# Shaping a minibinder against a bacterial STAS domain protein

An arginine projects from one of the helices of the binding site on this bacterial STAS domain-containing protein, a positive charge on a largely uncharged surface. Beside it lie another helical segment and a long loop carrying leucine, cysteine and phenylalanine among polar residues. The starting binder was a helical protein of 71 residues. All structures described here were computer models, and the binding outcomes were predicted from them, not measured.

Target sequence: MITEIDVSGVLSRTLCEFHNDLVTRPTGRAVRTSIEAELSGVRGVNVVVLDFSSVRLIDCSCADEIVAKLVAGSLEPGSPAGETFFLIRGLAEHHVEQIDEVLQRQQLALVAVLDGALRLLGRVTDGARAAFERLVLLGSAAAEELAAELAWSADETRAVLDELAGRRLVVREAGRYLPPTSAA

Starting binder sequence: GKSVKEIVDEFEDYFTEEELEYLRKESEKFFNSGNVTKEELKKLAKKFFKKFPNKLSVVHGLSLVLYQKMN

Predicted complex (target, then binder):
């Protein structure tokens, strides 16, 4: 299942059509709470698309409260959202700078659409990033297929892919791995 | 939940103490008015926008948190 959330729309739906800035920690907390409420009824495997296309500015407090805390919360054992895979899109360069920084500081990672391609933001090893990027080019792969593409051992490749899957950066299904869908 | 004072005080880093007292007083007056509606909160938010023209994004955030308190 794919759920698309217009992040600026969460902010503007209440009172004010004048601003699409995500600044201040209490504001970020309020936006995250609204997003969490929208997701509370979702069961099973789902892809949540966070769309920043209409956001003008984001400060580090809002990047932390909205993006970092949503990602971290979905990884908590017993998360009520089921298996949630986040995808972020509609980012300007200055959004990427703020979001990437807070994710890296907290050892988190997130799939983003950048320049029409799926990339990883945040903290991942060079090997995991290379594996993810090759997987995106293939569309899907078993660990052995990706290992051949990277000239790695199958065991090493499977370990990297399983780590990415555990972090909700790739979907593991029927012995294959694939990036979260970018369907919009 | 949080009191009106507690909500306003979460924004302390963005306002002087005098400005915070104004925000507390006006927000409490609104919630004690007997007419706590979305339309009346929208009027309060516009009053804050006029008072703080250089802090519109912060006032917008405060207005969002006050709106969530209504619900």
């Amino acid at each position: 299942m794919i759920t698309e959330i217009d992040v600026s729309g969460v902010l503007s739906r209440t009172l004010c059509e004048f601003h699409n800035d995500l600044v201040t920690r209490p504001t970020g907390r309020a936006v995250r709470t609204s997003i969490e409420a929208e997701l509370s009824g979702v069961r099973g495997v789902n892809v949540v698309v966070l769309d920043f296309s209409s956001v003008r500015l984001i400060d580090c407090s809002c990047a932390d409260e909205i993006v970092a805390k949503l990602v971290a919360g979905s990884l908590e054992p017993g998360s009520p959202a089921g298996e949630t895979f986040f995808l972020i899109r509609g980012l300007a360069e200055h959004h990427v700078e703020q979001i990437d920084e807070v994710l890296q500081r907290q050892q988190l990672a997130l799939v983003a659409v950048l320049d029409g391609a799926l990339r990883l933001l945040g903290r991942v090893t060079d090997g995991a990033r290379a594996a993810f990027e090759r997987l995106v080019l293939l569309g899907s792969a078993a660990a052995e297929e990706l290992a051949a593409e990277l000239a790695w051992s199958a065991d090493e490749t499977r370990a990297v892919l399983d780590e990415l899957a555990g972090r909700r950066l790739v979907v593991r299904e029927a012995g294959r791995y694939l990036p979260p869908t970018s369907a919009a | 939940g949080k009191s009106v004072k507690e909500i306003v005080d979460e924004f302390e880093d963005y306002f002087t103490e005098e400005e915070l007292e104004y925000l507390r007083k006006e927000s409490e007056k609104f919630f004690n008015s007997g007419n706590v509606t979305k339309e009346e909160l929208k009027k309060l938010a516009k009053k804050f926008f006029k008072k703080f023209p250089n802090k519109l994004s912060v006032v917008h955030g405060l207005s969002l948190v006050l709106y969530q308190k209504m619900n």

Binder helix 1 lay against target T24, P26 and the arginine, R29. Helix 3 followed the target from T14 to F18, while helix 4 stretched from the loop to the helix bearing A30. A script chose the changes, always applying them to the best design so far.

## Contacts around the target's arginine and loop

The first variant, E10Y + F11H, altered helix 1. Binder E10 had formed a salt bridge with target R29 and rested on P26, while F11 covered target T24 and P26. Predicted affinity decreased sharply, and the binder could not be placed reliably. Losing the charge pair and making a hydrophobic contact more polar could each have contributed. The variant was discarded.

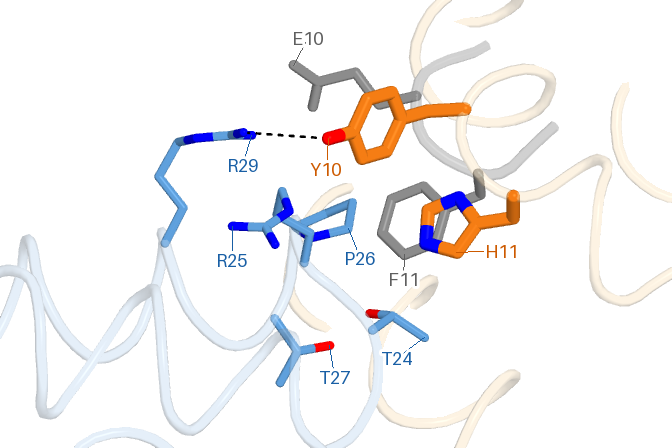
E10Y + F11H near target T24, P26 and R29, with old side chains in gray, new ones in orange and target residues in blue. Dashes in these pictures mark polar contacts in a single prediction; the text counts only contacts that most of the models share.

Next, A45V enlarged a helix 3 residue that had no consistent contact with the target. The ranking was essentially unchanged. Valine reached target L15 and binder L64 met target V10, but binder Q68 lost its hydrogen bond to target S34. Gains and losses may have cancelled, and the starting design was retained.

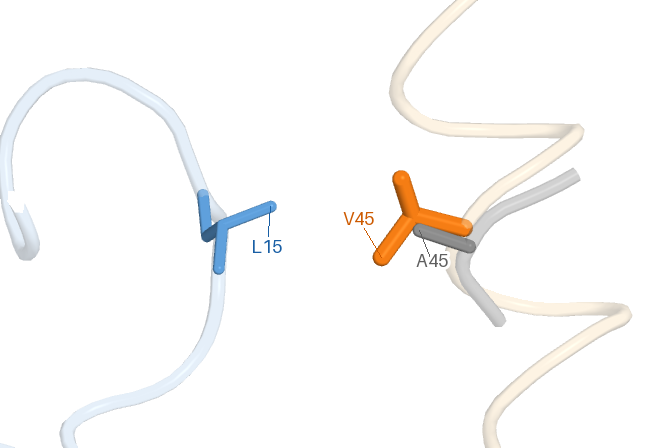
A45V beside target L15.

E10R + F49P + S57N involved three helices. Besides the E10 salt bridge, it replaced binder F49, which lay against target C16 and F18, and S57, which hydrogen-bonded to target D21. This variant ranked far worse, gave no dependable binding geometry and was dropped. Arginine would be expected to repel target R29, and proline, lacking a backbone NH, could disrupt helix 3, but the effects were not separated.

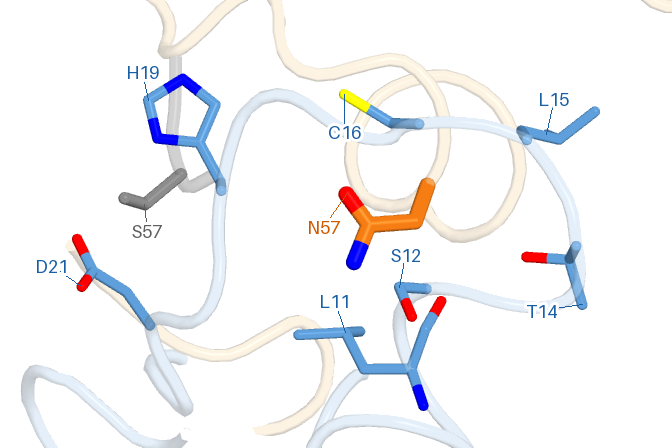
S57N near target H19 and D21, with the variant overlaid on the earlier design's pose.

In helix 4, H60I + Y67N replaced a histidine touching target L11, C16 and H19 and a tyrosine touching target T14 and L15. Predicted affinity held about level, so the starting design remained in place. Isoleucine kept the contacts with C16 and H19, whereas asparagine only grazed T14. Apparently neither ring was essential in this setting.

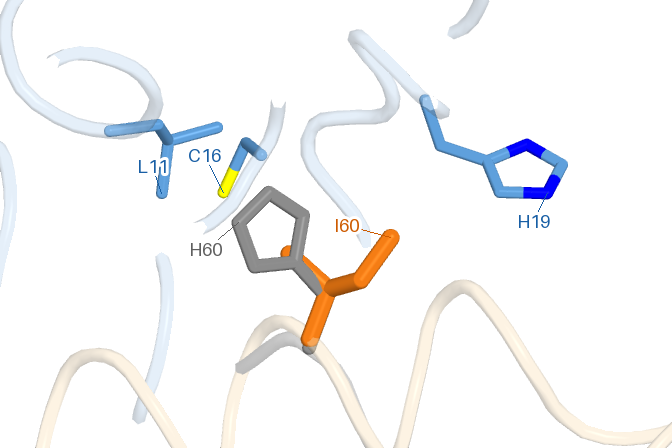
H60I among target L11, C16 and H19.

## Helix 3 and the stretch around target L15

L41W exchanged a binder leucine that had rested against target L15. The modelled interface improved greatly, and this became the best design so far. Tryptophan touched target S12 as well as L15. Binder F49 and H60 also gained contact with L15, and H60 reached target N20, although the bond from Q68 to target S34 was lost. The broad indole ring probably covered this surface more fully and helped seat the loop against neighboring binder residues.

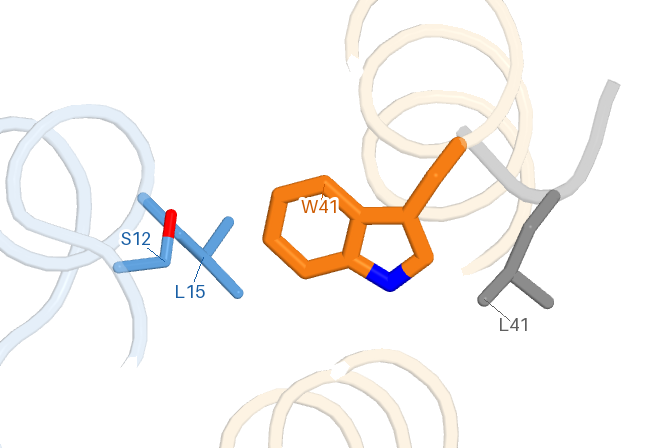
L41W beside target S12 and L15.

On that background came A45V + L56P. Binder A45 now touched target L15, and L56 brushed target H19. The pair ranked much worse and was not kept. Both new residues preserved those contacts, but elsewhere W41 shifted from target S12 to T14, L64 left target L15, and Y67 left target L11. Since A45V alone had been neutral earlier, distortion of helix 4 by proline was the likelier cause.

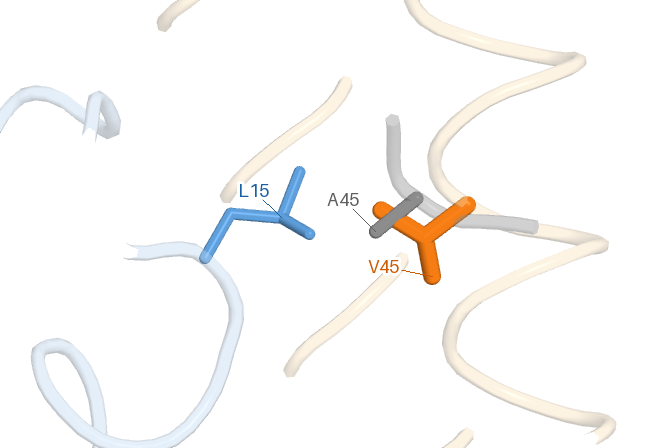
A45V next to target L15.

The next variant combined R24E + K42D + H60Q. Binder R24, in helix 2, had no regular target partner, and K42 lay against target T14 and F18. H60 touched target L15, H19 and N20 and hydrogen-bonded to the backbone of H19 and D21. Predicted affinity increased, and all three changes were carried forward.

Glutamine kept those backbone bonds while contacting target L11, L15, F18 and H19. E24 stayed clear of the target, and D42 only skimmed T14 and C16. Elsewhere, binder K38 gained a hydrogen bond to the target's T14 backbone, and W41 moved from S12 to T14. A flexible amide may have suited a loop offering both backbone partners and hydrophobic side chains, but the binder also became more negative, and no change could be credited alone.

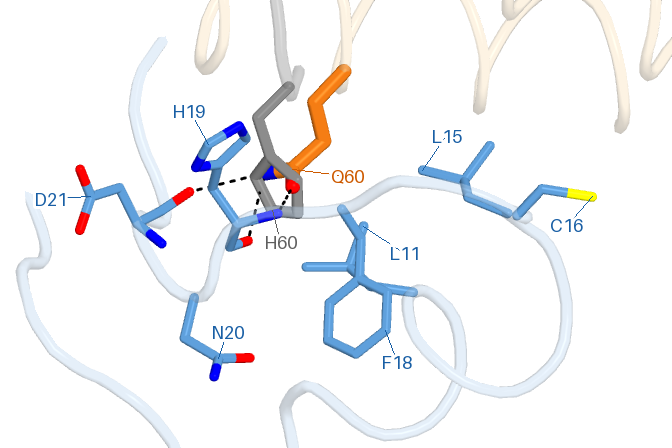
H60Q among target L11, L15, F18, H19 and D21.

## The two flanks and the middle of the interface

E10Y + K38Y removed the binder's salt bridge to target R29 and the side chain bonding to the target's T14 backbone. The ranking fell steeply, with no trustworthy model of the complex, and the variant was set aside. Tyrosine could not supply glutamate's negative charge and might not have reproduced lysine's flexible reach, so either flank could have suffered.

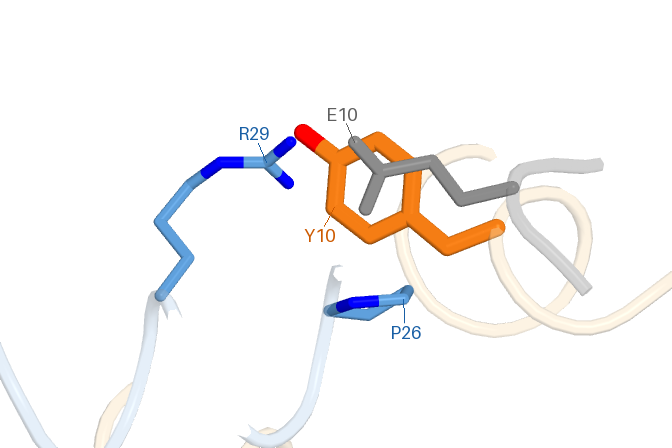
E10Y beside target P26 and R29.

G61V + M70F added bulk to helix 4, where G61 had lightly contacted target T27 and M70 had no lasting contact. Predicted affinity dropped greatly, leaving the binder's position uncertain and the best design so far unchanged. Glycine may have allowed a close approach that branched valine obstructed, although an effect of F70 could not be excluded.

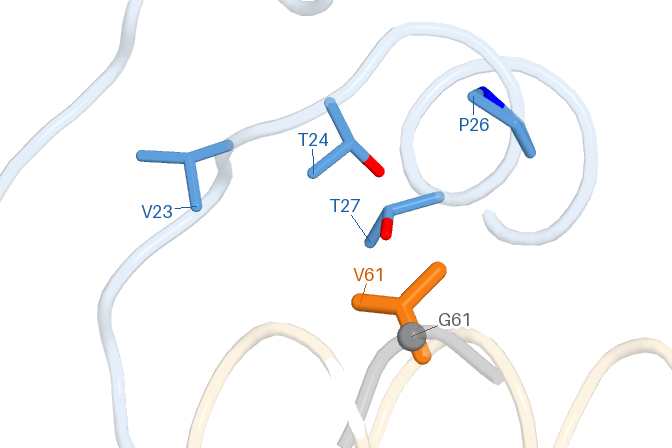
G61V near target T24, P26 and T27, with the variant superimposed on the earlier design's pose.

In K2F + F49K + S57H, the binder gave up a lysine close to the like-charged target R29, a phenylalanine now lying against target E17, and the serine bonded to target D21. The modelled interface deteriorated markedly, and the variant was rejected. F2 found no stable partner, K49 bonded to the target's E17 backbone, and H57 touched target V23 instead of bonding to D21. Binder K38 and W41 both lost hold of target T14. Any relief of repulsion was probably outweighed by these losses and the removal of the ring at position 49.

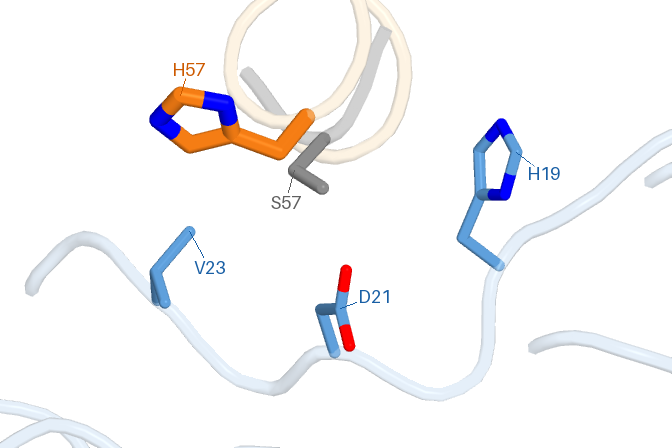
S57H near target H19, D21 and V23.

## Aromatic side chains along the binding face

F49L changed only the binder phenylalanine that met target E17. It ranked far worse and was not adopted. Leucine made just glancing contact with target L15 and E17, while W41 lost target L15 and Q60 lost its bond to the target's D21 backbone. Hydrophobicity alone thus seemed insufficient: the larger, flat ring probably supported the loop in a position that served other contacts.

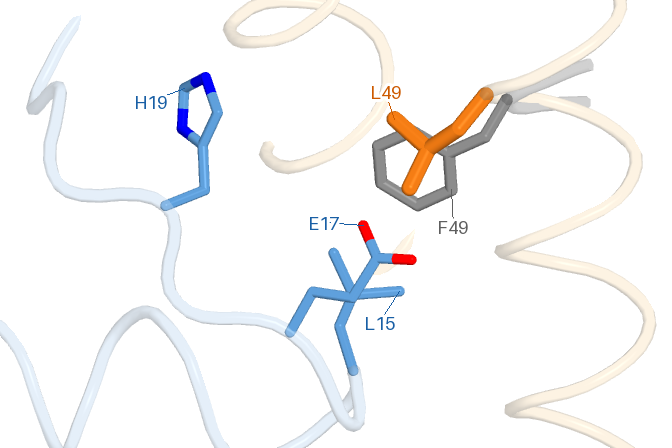
F49L near target L15, E17 and H19.

Y14V shortened the helix 1 residue that lay against target T24. Predicted affinity decreased greatly, and no reliable complex emerged, so tyrosine stayed. Valine may have been too short to reach T24, or may have supported the binder's own helix less well.

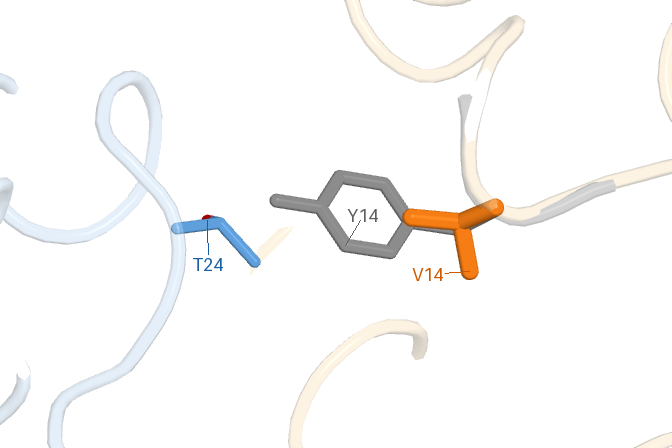
Y14V beside target T24, with the variant placed on the earlier design's pose.

F11L + W41F reduced the binder ring covering target P26 and the one covering target T14 and L15. This too ranked much worse, without a well-defined docking arrangement, and was discarded. Aromatic rings stack well against proline, and phenylalanine offers less surface than tryptophan, so either change could have been responsible.

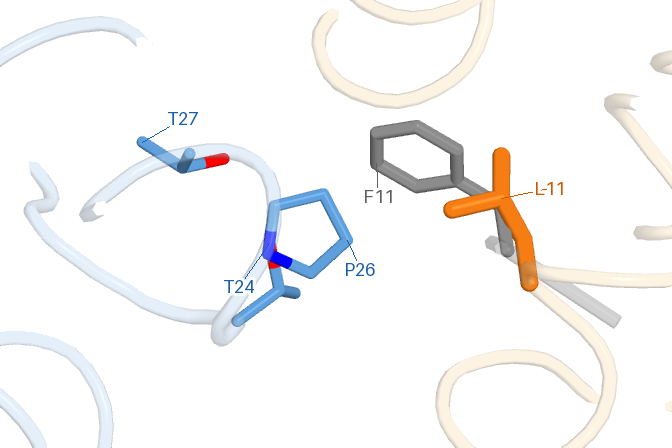
F11L near target T24, P26 and T27.

F11L + F49N + L64W replaced the binder rings at target P26 and E17 and enlarged a leucine nestled among target V10, T14 and A30. The ranking declined severely, the binding mode was unresolved, and the changes were abandoned. Loss of F49 might have sufficed, given the F49L result, though tryptophan could also have crowded the space between the target's helices.

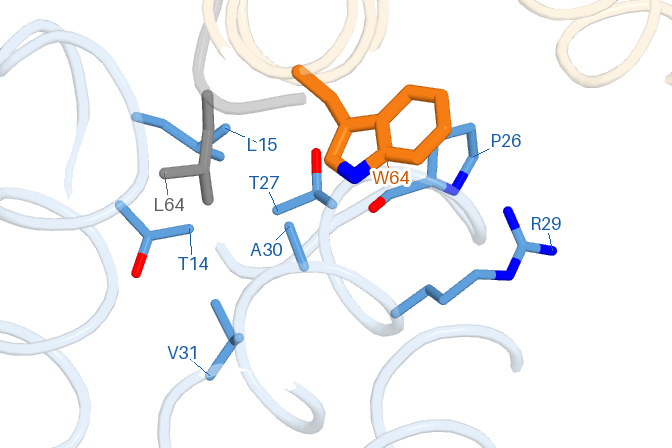
L64W near target T14, L15, P26 and A30.

## Helices 3 and 4 along the target loop

A45V + Q60T paired changes in the two helices. Binder A45 again lacked a persistent contact, while Q60 touched target L11, L15, F18 and H19 and bonded to the backbone of H19 and D21. The modelled interface improved, and both changes were kept.

Valine met target C16. Threonine retained target L11 and F18 and the backbone bond to H19. Binder F49 regained target F18 and S63 reached target L15, although K38, W41 and L64 lost contact with target T14. The shorter residue at 60 may have let the loop settle against V45 and F49, but the gain belonged to the pair.

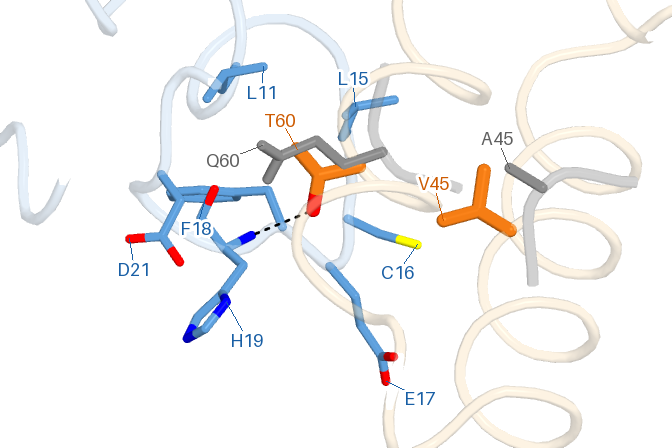
A45V + Q60T along target L11, C16, F18 and H19.

## What the target asks of a binder

That last variant was the best overall. It carried R24E + L41W + K42D + A45V + H60T relative to the start, ranked far better, and had a confidently predicted interface.

Final binder sequence: GKSVKEIVDEFEDYFTEEELEYLEKESEKFFNSGNVTKEEWDKLVKKFFKKFPNKLSVVTGLSLVLYQKMN

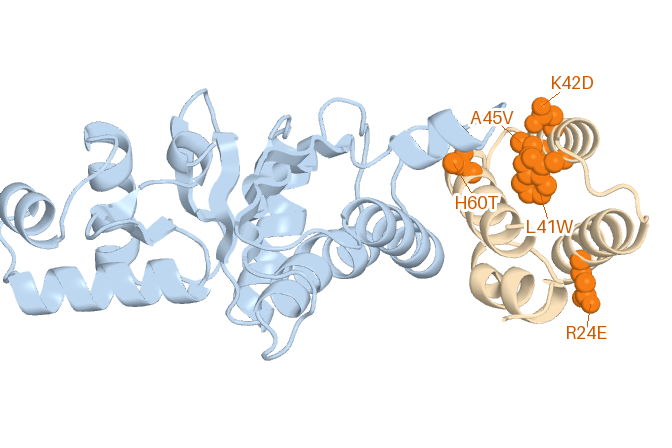
The final complex, with the target in pale blue, the binder in pale orange and side chains that differ from the start as orange spheres.

The predictions favored large aromatic residues at binder positions 41, 49 and 14: tryptophan over target L15, phenylalanine against target E17 and F18, and tyrosine on target T24. Each was supported by a single-change variant. Evidence from combined changes also favored keeping binder E10 opposite target R29, F11 on target P26, S57 bonded to target D21, and L64 between the target's helices.

Binder position 60 was more accommodating, with the best-ranked designs using a polar side chain that bonded to the loop backbone. Valine at 45 suited target C16 when accompanied by T60. The predictions argued against shrinking the aromatic contacts and, less directly, against proline in helices 3 and 4, bulk at binder positions 61 and 64, or giving up the negative charge facing target R29.